Researcher: The target is the acetyltransferase EpsM from Pseudomonadota: MKEIIIIGGGGFAKEVVWLAQDCNRKVRGVLDDNASTHGTDVQGAIVLGSVDSWVDYSLDCEFIIAIGNPRTRKAVSDKMHLLGKPNFATLIHPSVRYSNTVCIGKGSIICAGSILTADIEMGTHNILNLNVTVGHECNFGDFITVAPMAAVSGNVLLDDLVEIGTGATIRQGLNLQKGSMLGMGGVLTKNIPERTIFAGNPAKKLKEIAE

The starting design is a 76-residue minibinder: SELEENLERLLALADDPSVSPRKVQTAAMRFLRIYREEGGTADFSPDEIARLRAIYREHGARFPSRSQEELAEIVQ

Modelled complex:
């Protein structure tokens, strides 16, 4: 099985190194564009160089982007694709339970304690953090981040670049449109329009996000 | 092929009135993911295009944005 190179050397990278270890995947190293991090240790993995050096490892390694912010993670993915066709891993913690009717796209990270249920299609480069639950018949786009302990009820659509805050809950049947955000602890009872932030209990529009 | 198998499954589900819209939508997203992974260049028969177009009209607003765009391109 190919070794993993982690893209991004921030705090979440520490959790992803640990996750990879729990998956019995060897981490070759970390790549980060901040030169001051080169040669430093991230949870036992060394920062080997800048992100663009991924091409030097493309034959021997799979990649995973350990960056929580959806737009930043997408920008890094887009930048890597300018130089070639990176082969992305999918990391699913062994404790995660899901039926055989769940499909998870490449580059995605599913952290410990999460439970996915049935008839779920998830796109690429999604992050479901610790103890997330996903109800039946959910459809997820790409580059979504779901923070710890969030509960996504059944028949929910999360469009591309959606971000769900820690401990938030989403009523069944809702659509969260591209680039929208539900704040920490939010209790969502209505759809969220494109690039709009909802927060609170019940969650209400807080503001819009530019472009 | 995997693409052909997933297209056949999608079309069968879409033709069955007892099948929930969500199940059709999930199958469509799976088909589109495989289409993308195989290079996004496969050709489809006129009948397949017409049936995919019907799925797009009925379900398109329920897809993530990228999937919505991809299906629109496939059907014209």
């Amino acid at each position: 099985m190919k070794e993993i190179i982690i893209i991004g050397g921030g705090g979440f990278a520490k959790e992803v190194v640990w996750l990879a270890q729990d998956c019995n995947r060897k981490v070759r190293g970390v790549l980060d564009d901040n030169a001051s991090t080169h040669g430093t240790d991230v949870q036992g993995a060394i920062v080997l160089g800048s992100v663009d050096s991924w091409v030097d490892y493309s034959l021997d390694c799979e990649f995973i982007i350990a960056i929580g912010n959806p737009r930043t993670r997408k920008a890094v993915s887009d930048k890597m694709h300018l130089l070639g066709k990176p082969n992305f891993a999918t990391l699913i913690h062994p404790s995660v339970r899901y039926s055989n009717t769940v499909c998870i796209g490449k580059g995605s990270i599913i952290c410990a304690g999460s439970i996915l249920t049935a008839d779920i299609e998830m796109g690429t480069h999604n992050i479901l953090n610790l103890n997330v639950t996903v109800g039946h018949e959910c459809n997820f786009g790409d580059f979504i981040t779901v923070a710890p302990m969030a509960a996504v009820s059944g028949n929910v659509l999360l469009d591309d670049l959606v971000e769900i805050g820690t401990g938030a809950t989403i009523r069944q049947g809702l659509n969260l449109q591209k680039g929208s955000m539900l704040g920490m602890g939010g209790v969502l009872t209505k759809n969220i329009p494109e690039r709009t932030i909802f927060a609170g209990n019940p969650a209400k529009k807080l503001k819009e996000i530019a472009e | 092929s995997e693409l052909e198998e997933n297209l056949e499954r999608l079309l069968a589900l879409a033709d069955d009135p007892s099948v929930s819209p969500r199940k059709v939508q999930t199958a469509a997203m799976r088909f589109l993911r495989i289409y993308r992974e195989e290079g996004g260049t496969a050709d489809f028969s006129p009948d397949e295009i017409a049936r995919l177009r019907a799925i797009y009209r009925e379900h398109g607003a329920r897809f993530p944005s990228r999937s919505q765009e991809e299906l629109a391109e496939i059907v014209q």

Where does it sit?

Modeller: On an acidic patch of the target's strands and loops. Binder helix 2 lies against target E121, E137 and N139, while a loop and the start of helix 4 meet target D142, L157, D159 and D160. Residues numbered above 100 are always the target's, and the rest are the binder's. All structures and binding effects here are predictions, not experimental findings.

Researcher: Binder R30, in helix 2, forms a salt bridge with E121, rests against it and C103, and hydrogen-bonds to the T101 backbone. What happens to binding with R30H?

Modeller: Predicted binding stays put. Histidine still lies against C103 and E121 and hydrogen-bonds to E121, while R33 gains contact with G105. These may offset the lost salt bridge and backbone bond. The starting design remains the reference, meaning the best so far, on which each change is made.

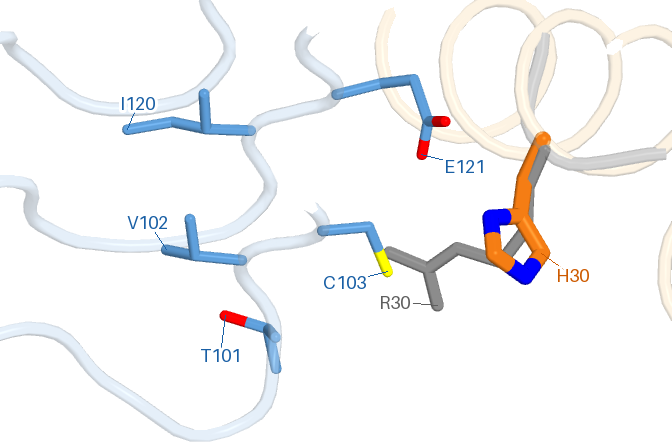
R30H near target T101, C103 and E121, with the old side chain gray, the new one orange and target residues blue. Dashes in these pictures mark polar contacts in a single prediction; the text goes by what most predictions agree on, which may be fewer bonds.

Researcher: R66, in helix 4, has a salt bridge to D142 and a hydrogen bond from its backbone to D160. Would R66E be preferred?

Modeller: No, the reference is predicted to bind better. The backbone bond survives, but glutamate puts a negative charge beside D142 and D160, which probably repel it.

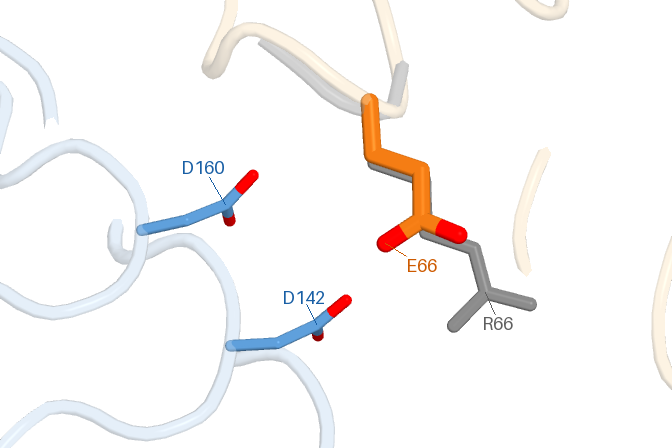
R66E beside target D142 and D160.

Researcher: How does R66K, facing the same two aspartates, affect binding strength?

Modeller: Computed binding strength decreases. Lysine keeps the D142 salt bridge, but the bond to D160 goes, as does the one from R22 to the N155 backbone. Positive charge alone seems insufficient here.

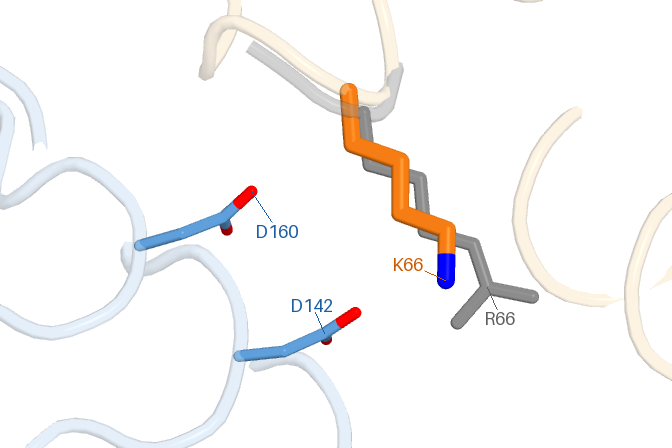
R66K beside target D142 and D160.

Researcher: R22, in helix 2, lies against E137 and N155, hydrogen-bonding to the latter's side chain and backbone. What if R22K is combined with R66S at the aspartates?

Modeller: Predicted binding increases, and this design becomes the reference. K22 rests on E137 and bonds to its backbone. S66 keeps the backbone bond to D160 and adds side-chain hydrogen bonds to D142 and D160, while binder E37 gains contact with K106. A small hydroxyl may suit the aspartate pair better than a long charged chain, but neither change is tested alone.

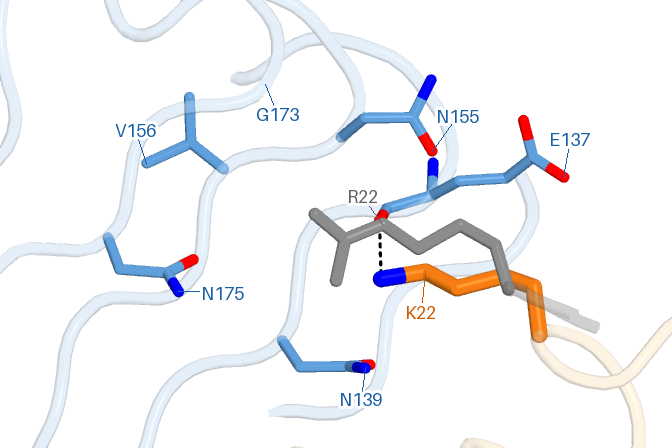
R22K near target E137, N139 and N155.

Researcher: E37, in helix 2, now touches K106. Would E37K engage the target better?

Modeller: No, the predictions favor the reference. K37 has no stable target contact, and R30 loses its bond to the T101 backbone. Although the site is mostly acidic, this position faces a lysine, which plausibly repels another.

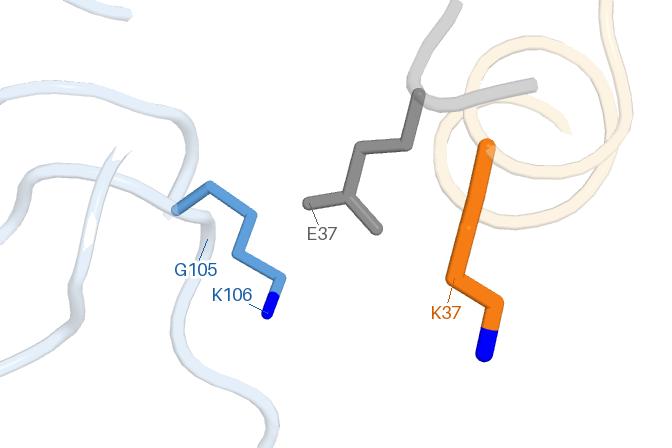
E37K near target G105 and K106.

Researcher: M29, in helix 2, sits against E121 and N139. What is the impact of M29L?

Modeller: Modelled binding strength increases, so L29 is carried forward. Leucine touches the same two residues, and R30 gains a hydrogen bond to the I120 backbone. The branched, less flexible side chain may fit more steadily and help its neighbor settle.

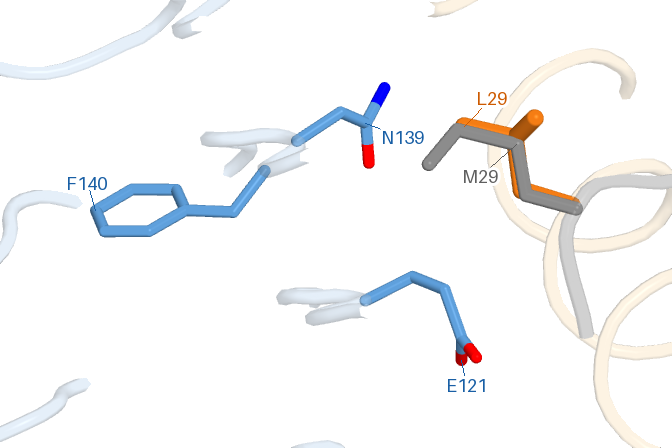
M29L against target E121, N139 and F140.

Researcher: K22 rests on E137 and bonds to its backbone. What happens with K22E?

Modeller: Predicted binding decreases, so lysine stays. Glutamate still touches E137 but cannot donate that hydrogen bond, and bringing two acids together is probably unfavorable.

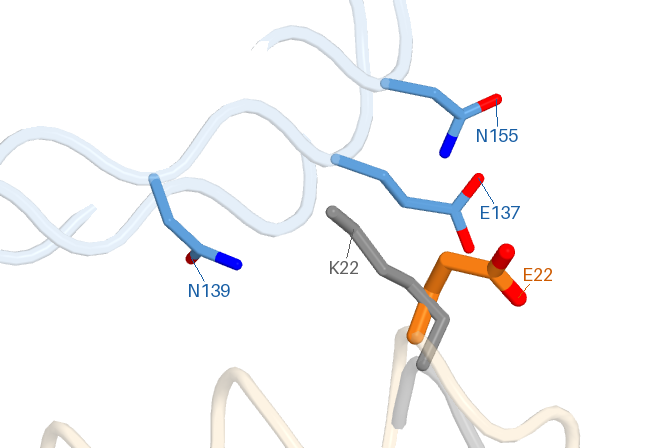
K22E near target E137, N139 and N155.

Researcher: R30 and R33 both form salt bridges with E121, and R30 also contacts T101, C103 and I120. In the loop, R62 grazes L157, and P64 lies on G141 and L157. Would a design with R30I, R33M, R62Q and P64A be preferred?

Modeller: No, the reference is predicted to bind far better. The variant cannot be placed reliably on the target, so its contacts are unknown. Removing both positive partners of E121 is a plausible cause, though the four changes cannot be separated.

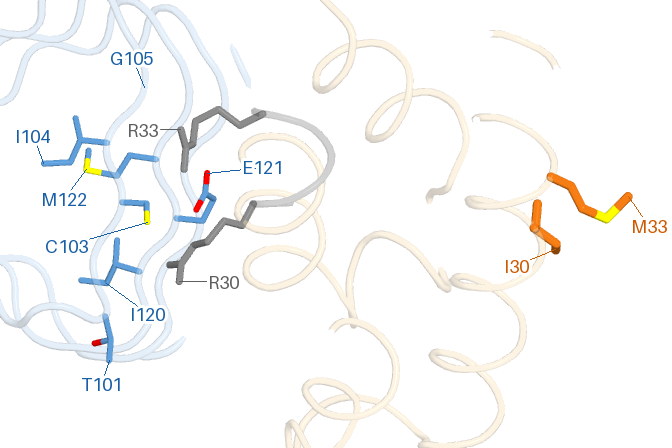
R30I and R33M laid onto the earlier design's pose, near target T101, C103, I120 and E121.

Researcher: S65, in helix 4, hydrogen-bonds to D159 through both backbone and side chain. What does S65T do to binding strength?

Modeller: It increases in the prediction, and T65 joins the reference. Threonine keeps both bonds and adds contact with K178, while K22 gains contact with N155. The extra methyl group probably supplies packing without sacrificing the hydroxyl.

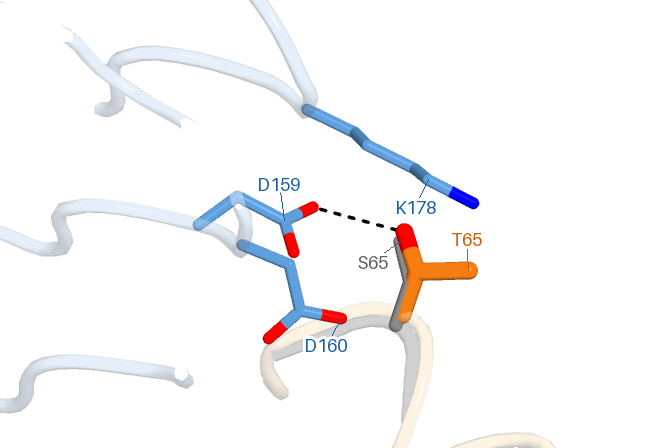
S65T near target D159, D160 and K178.

Researcher: Q25, in helix 2, only brushes N139. R30 pairs with E121, touches C103 and bonds to the T101 and I120 backbones. What happens with Q25L plus R30A?

Modeller: Predicted binding falls sharply, and the reference stands. L25 settles against N139 and R33 reaches C103, but A30 retains only a faint contact with E121. Losing the arginine's network is the likeliest cause, although Q25L may contribute.

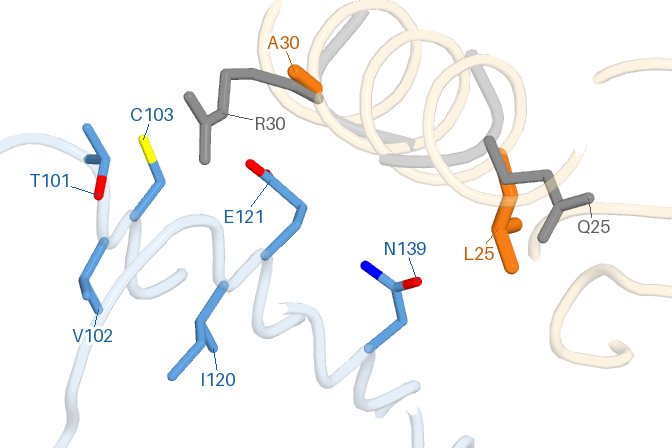
R30A and Q25L near target T101, C103, I120, E121 and N139.

Researcher: L3 in helix 1 and Q68 in helix 4 have no lasting target contact. Loop residues R62 and F63 skim L157, and F63 also skims D159. Would L3V, R62Q, F63M and Q68R together be preferred?

Modeller: Yes, this design is predicted to bind better, and all four changes enter the reference. V3 and R68 make no stable contact, Q62 grazes L157 and N175, and M63 grazes L157 and D159. The contacts do not explain the gain, and no single change can be credited.

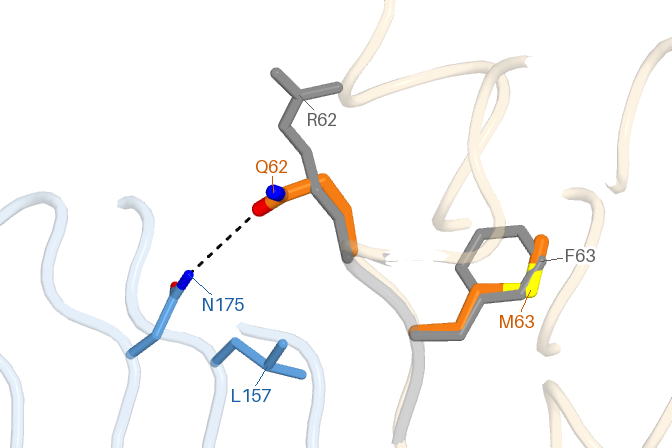
R62Q and F63M near target L157 and N175.

Researcher: P21, in helix 2, has no consistent partner on the target. What is the impact of P21D?

Modeller: Computed binding strength is essentially unaffected, so proline stays. Aspartate finds no partner either, which may be why an acid is tolerated here but not at position 22.

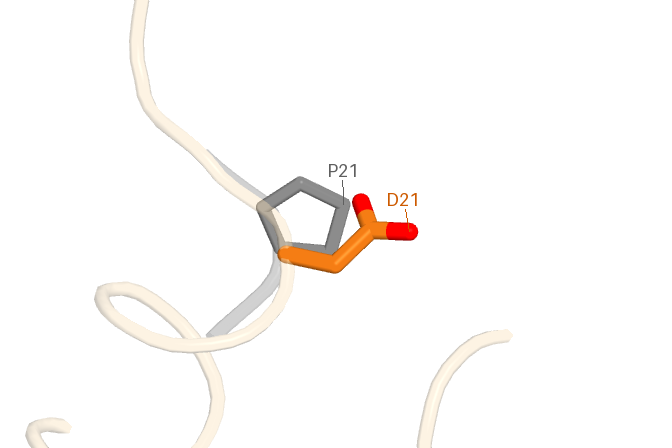
P21D, with no target residue close enough to draw.

Researcher: A50, in helix 3, is off the interface. What happens with A50R?

Modeller: Predicted binding stays about level, and the change is not kept. Arginine makes no lasting contact, suggesting that positive charge needs suitable placement to help against this acidic site.

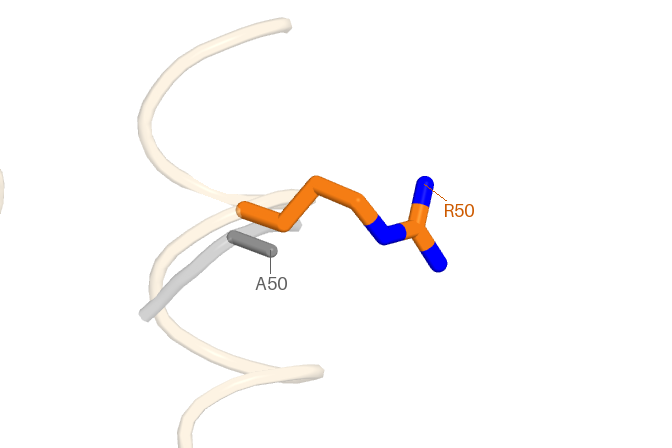
A50R, with no target residue nearby.

Researcher: A72, in helix 4, does not engage the target. Would A72G be preferred?

Modeller: No, neither design is predicted to bind appreciably better, so alanine stays. Glycine also sits clear of the target. It can loosen a helix, but no cost is apparent here.

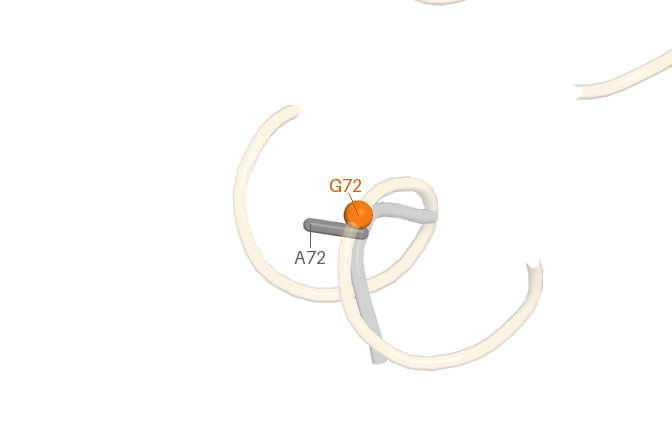
A72G, with no target residue in view.

Researcher: Loop residue D43 lacks a stable target contact. How does D43E affect binding strength?

Modeller: Modelled strength is about the same, and the reference holds. Glutamate keeps the charge, and its extra length reaches no partner.

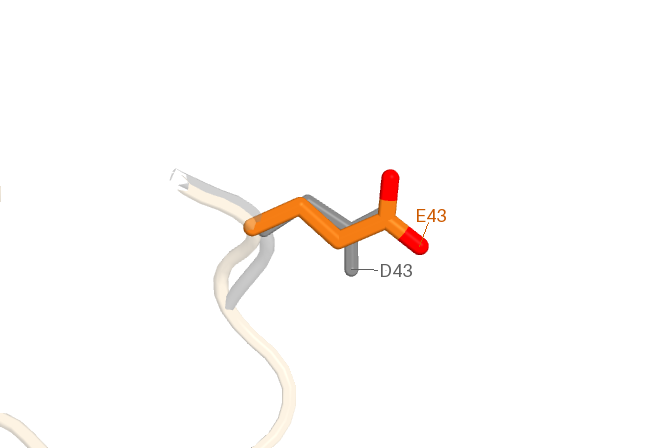
D43E, with no target residue within drawing range.

Researcher: E73, in helix 4, also lies outside the interface. What if E73R reverses its charge?

Modeller: Expected binding hardly moves, so glutamate stays. Arginine forms no steady contact and is probably too distant from the target's acids to matter.

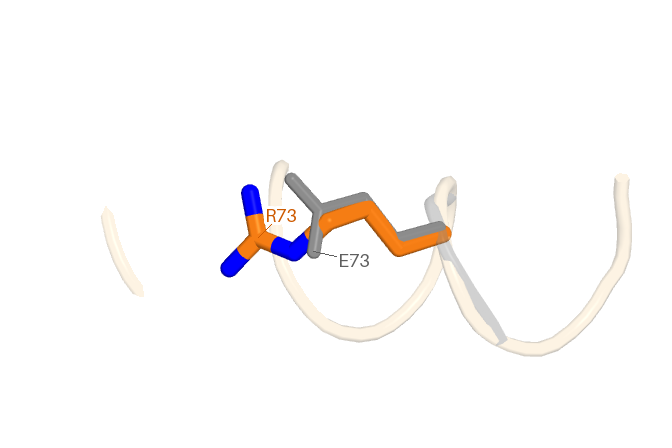
E73R, with no target residue close by.

Researcher: Neither A61 in the loop nor A72 holds a target contact. Would A61S with A72G be favored?

Modeller: No, predicted binding roughly matches the reference, which is retained. Neither new residue engages the target, so the added hydroxyl apparently offers the interface nothing.

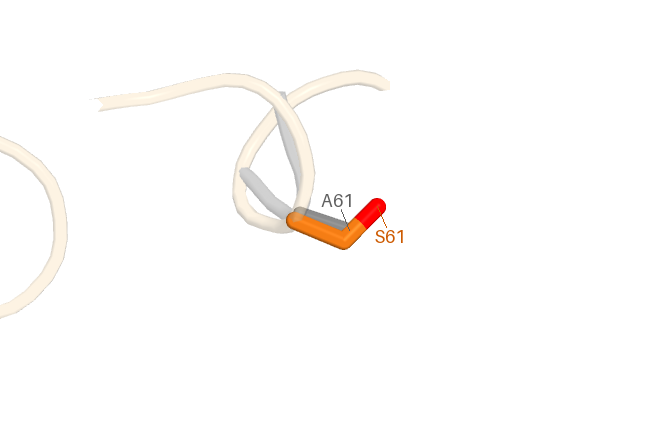
A61S, with no target residue near enough to show.

Researcher: K22 touches E137 and N155, and Q62 brushes L157 and N175. P64 lies on G141, L157 and D159, while T65 bonds to D159 and touches K178. What is the combined impact of K22R, Q62R, P64L and T65S?

Modeller: Predicted binding strength decreases greatly. R22 touches E137 and L157, R62 grazes L157, and S65 keeps the D159 bonds but loses K178. L64 trades G141 for N139 and F140. In helix 2, L29 loses E121, and R30 loses C103 and its bond to I120.

Three changes restore starting residues, so the leucine is a natural suspect: replacing a compact, rigid proline may shift how the binder sits. However, T65S also undoes an earlier gain, and P64L is not tested alone.

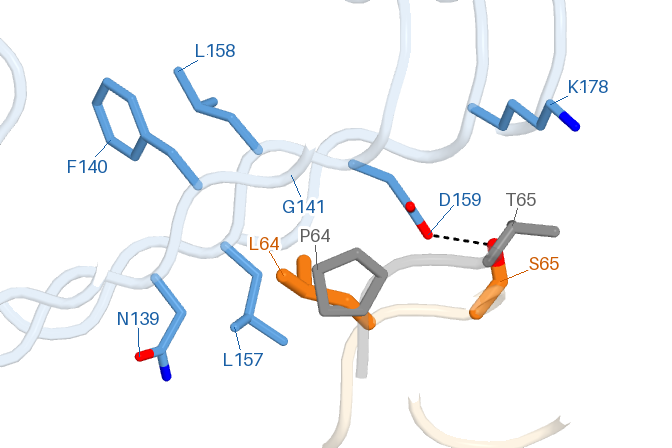
P64L and T65S near target N139, F140, G141, L157, D159 and K178.

Researcher: Which design is best overall?

Modeller: The one carrying L3V, R22K, M29L, R62Q, F63M, S65T, R66S and Q68R. It is predicted to bind far better than the start, with a confidently modelled interface.

Its sequence is: SEVEENLERLLALADDPSVSPKKVQTAALRFLRIYREEGGTADFSPDEIARLRAIYREHGAQMPTSSREELAEIVQ

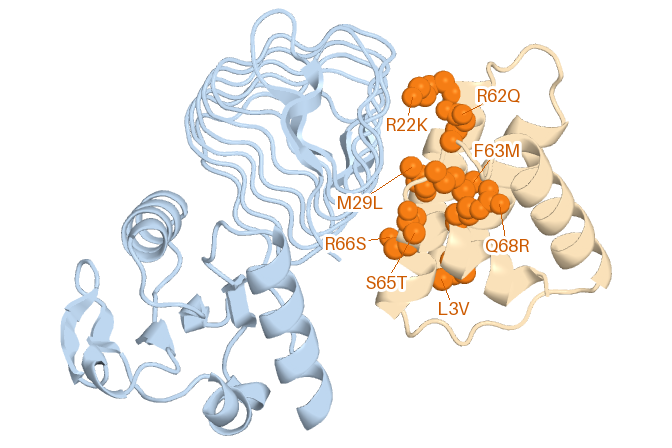
The whole final complex, with the target pale blue, the binder pale orange and side chains that differ from the start as orange spheres.

Researcher: What does this target want from a binder?

Modeller: Along helix 2, the predictions favor positive side chains placed directly at the target's acids: K22 by E137, R30 and R33 at E121, and R36, which pairs with D142 in the final design. R30 also reaches the T101 and I120 backbones, though histidine is tolerated there in the starting design. Leucine is preferred to methionine at 29, T26 hydrogen-bonds to N139, and glutamate at 37 suits target K106.

In the loop and helix 4, they favor compact residues: proline at 64 against G141 and L157, threonine at 65 for D159 and K178, and serine at 66 for D142 and D160. The support for positions 64 and 66 comes from combined changes, so it is less certain.

They disfavor glutamate at 22 or 66 and lysine at 37 or 66. The largest predicted losses come in combined designs that make position 30 nonpolar or replace P64. Single changes away from the interface make little difference.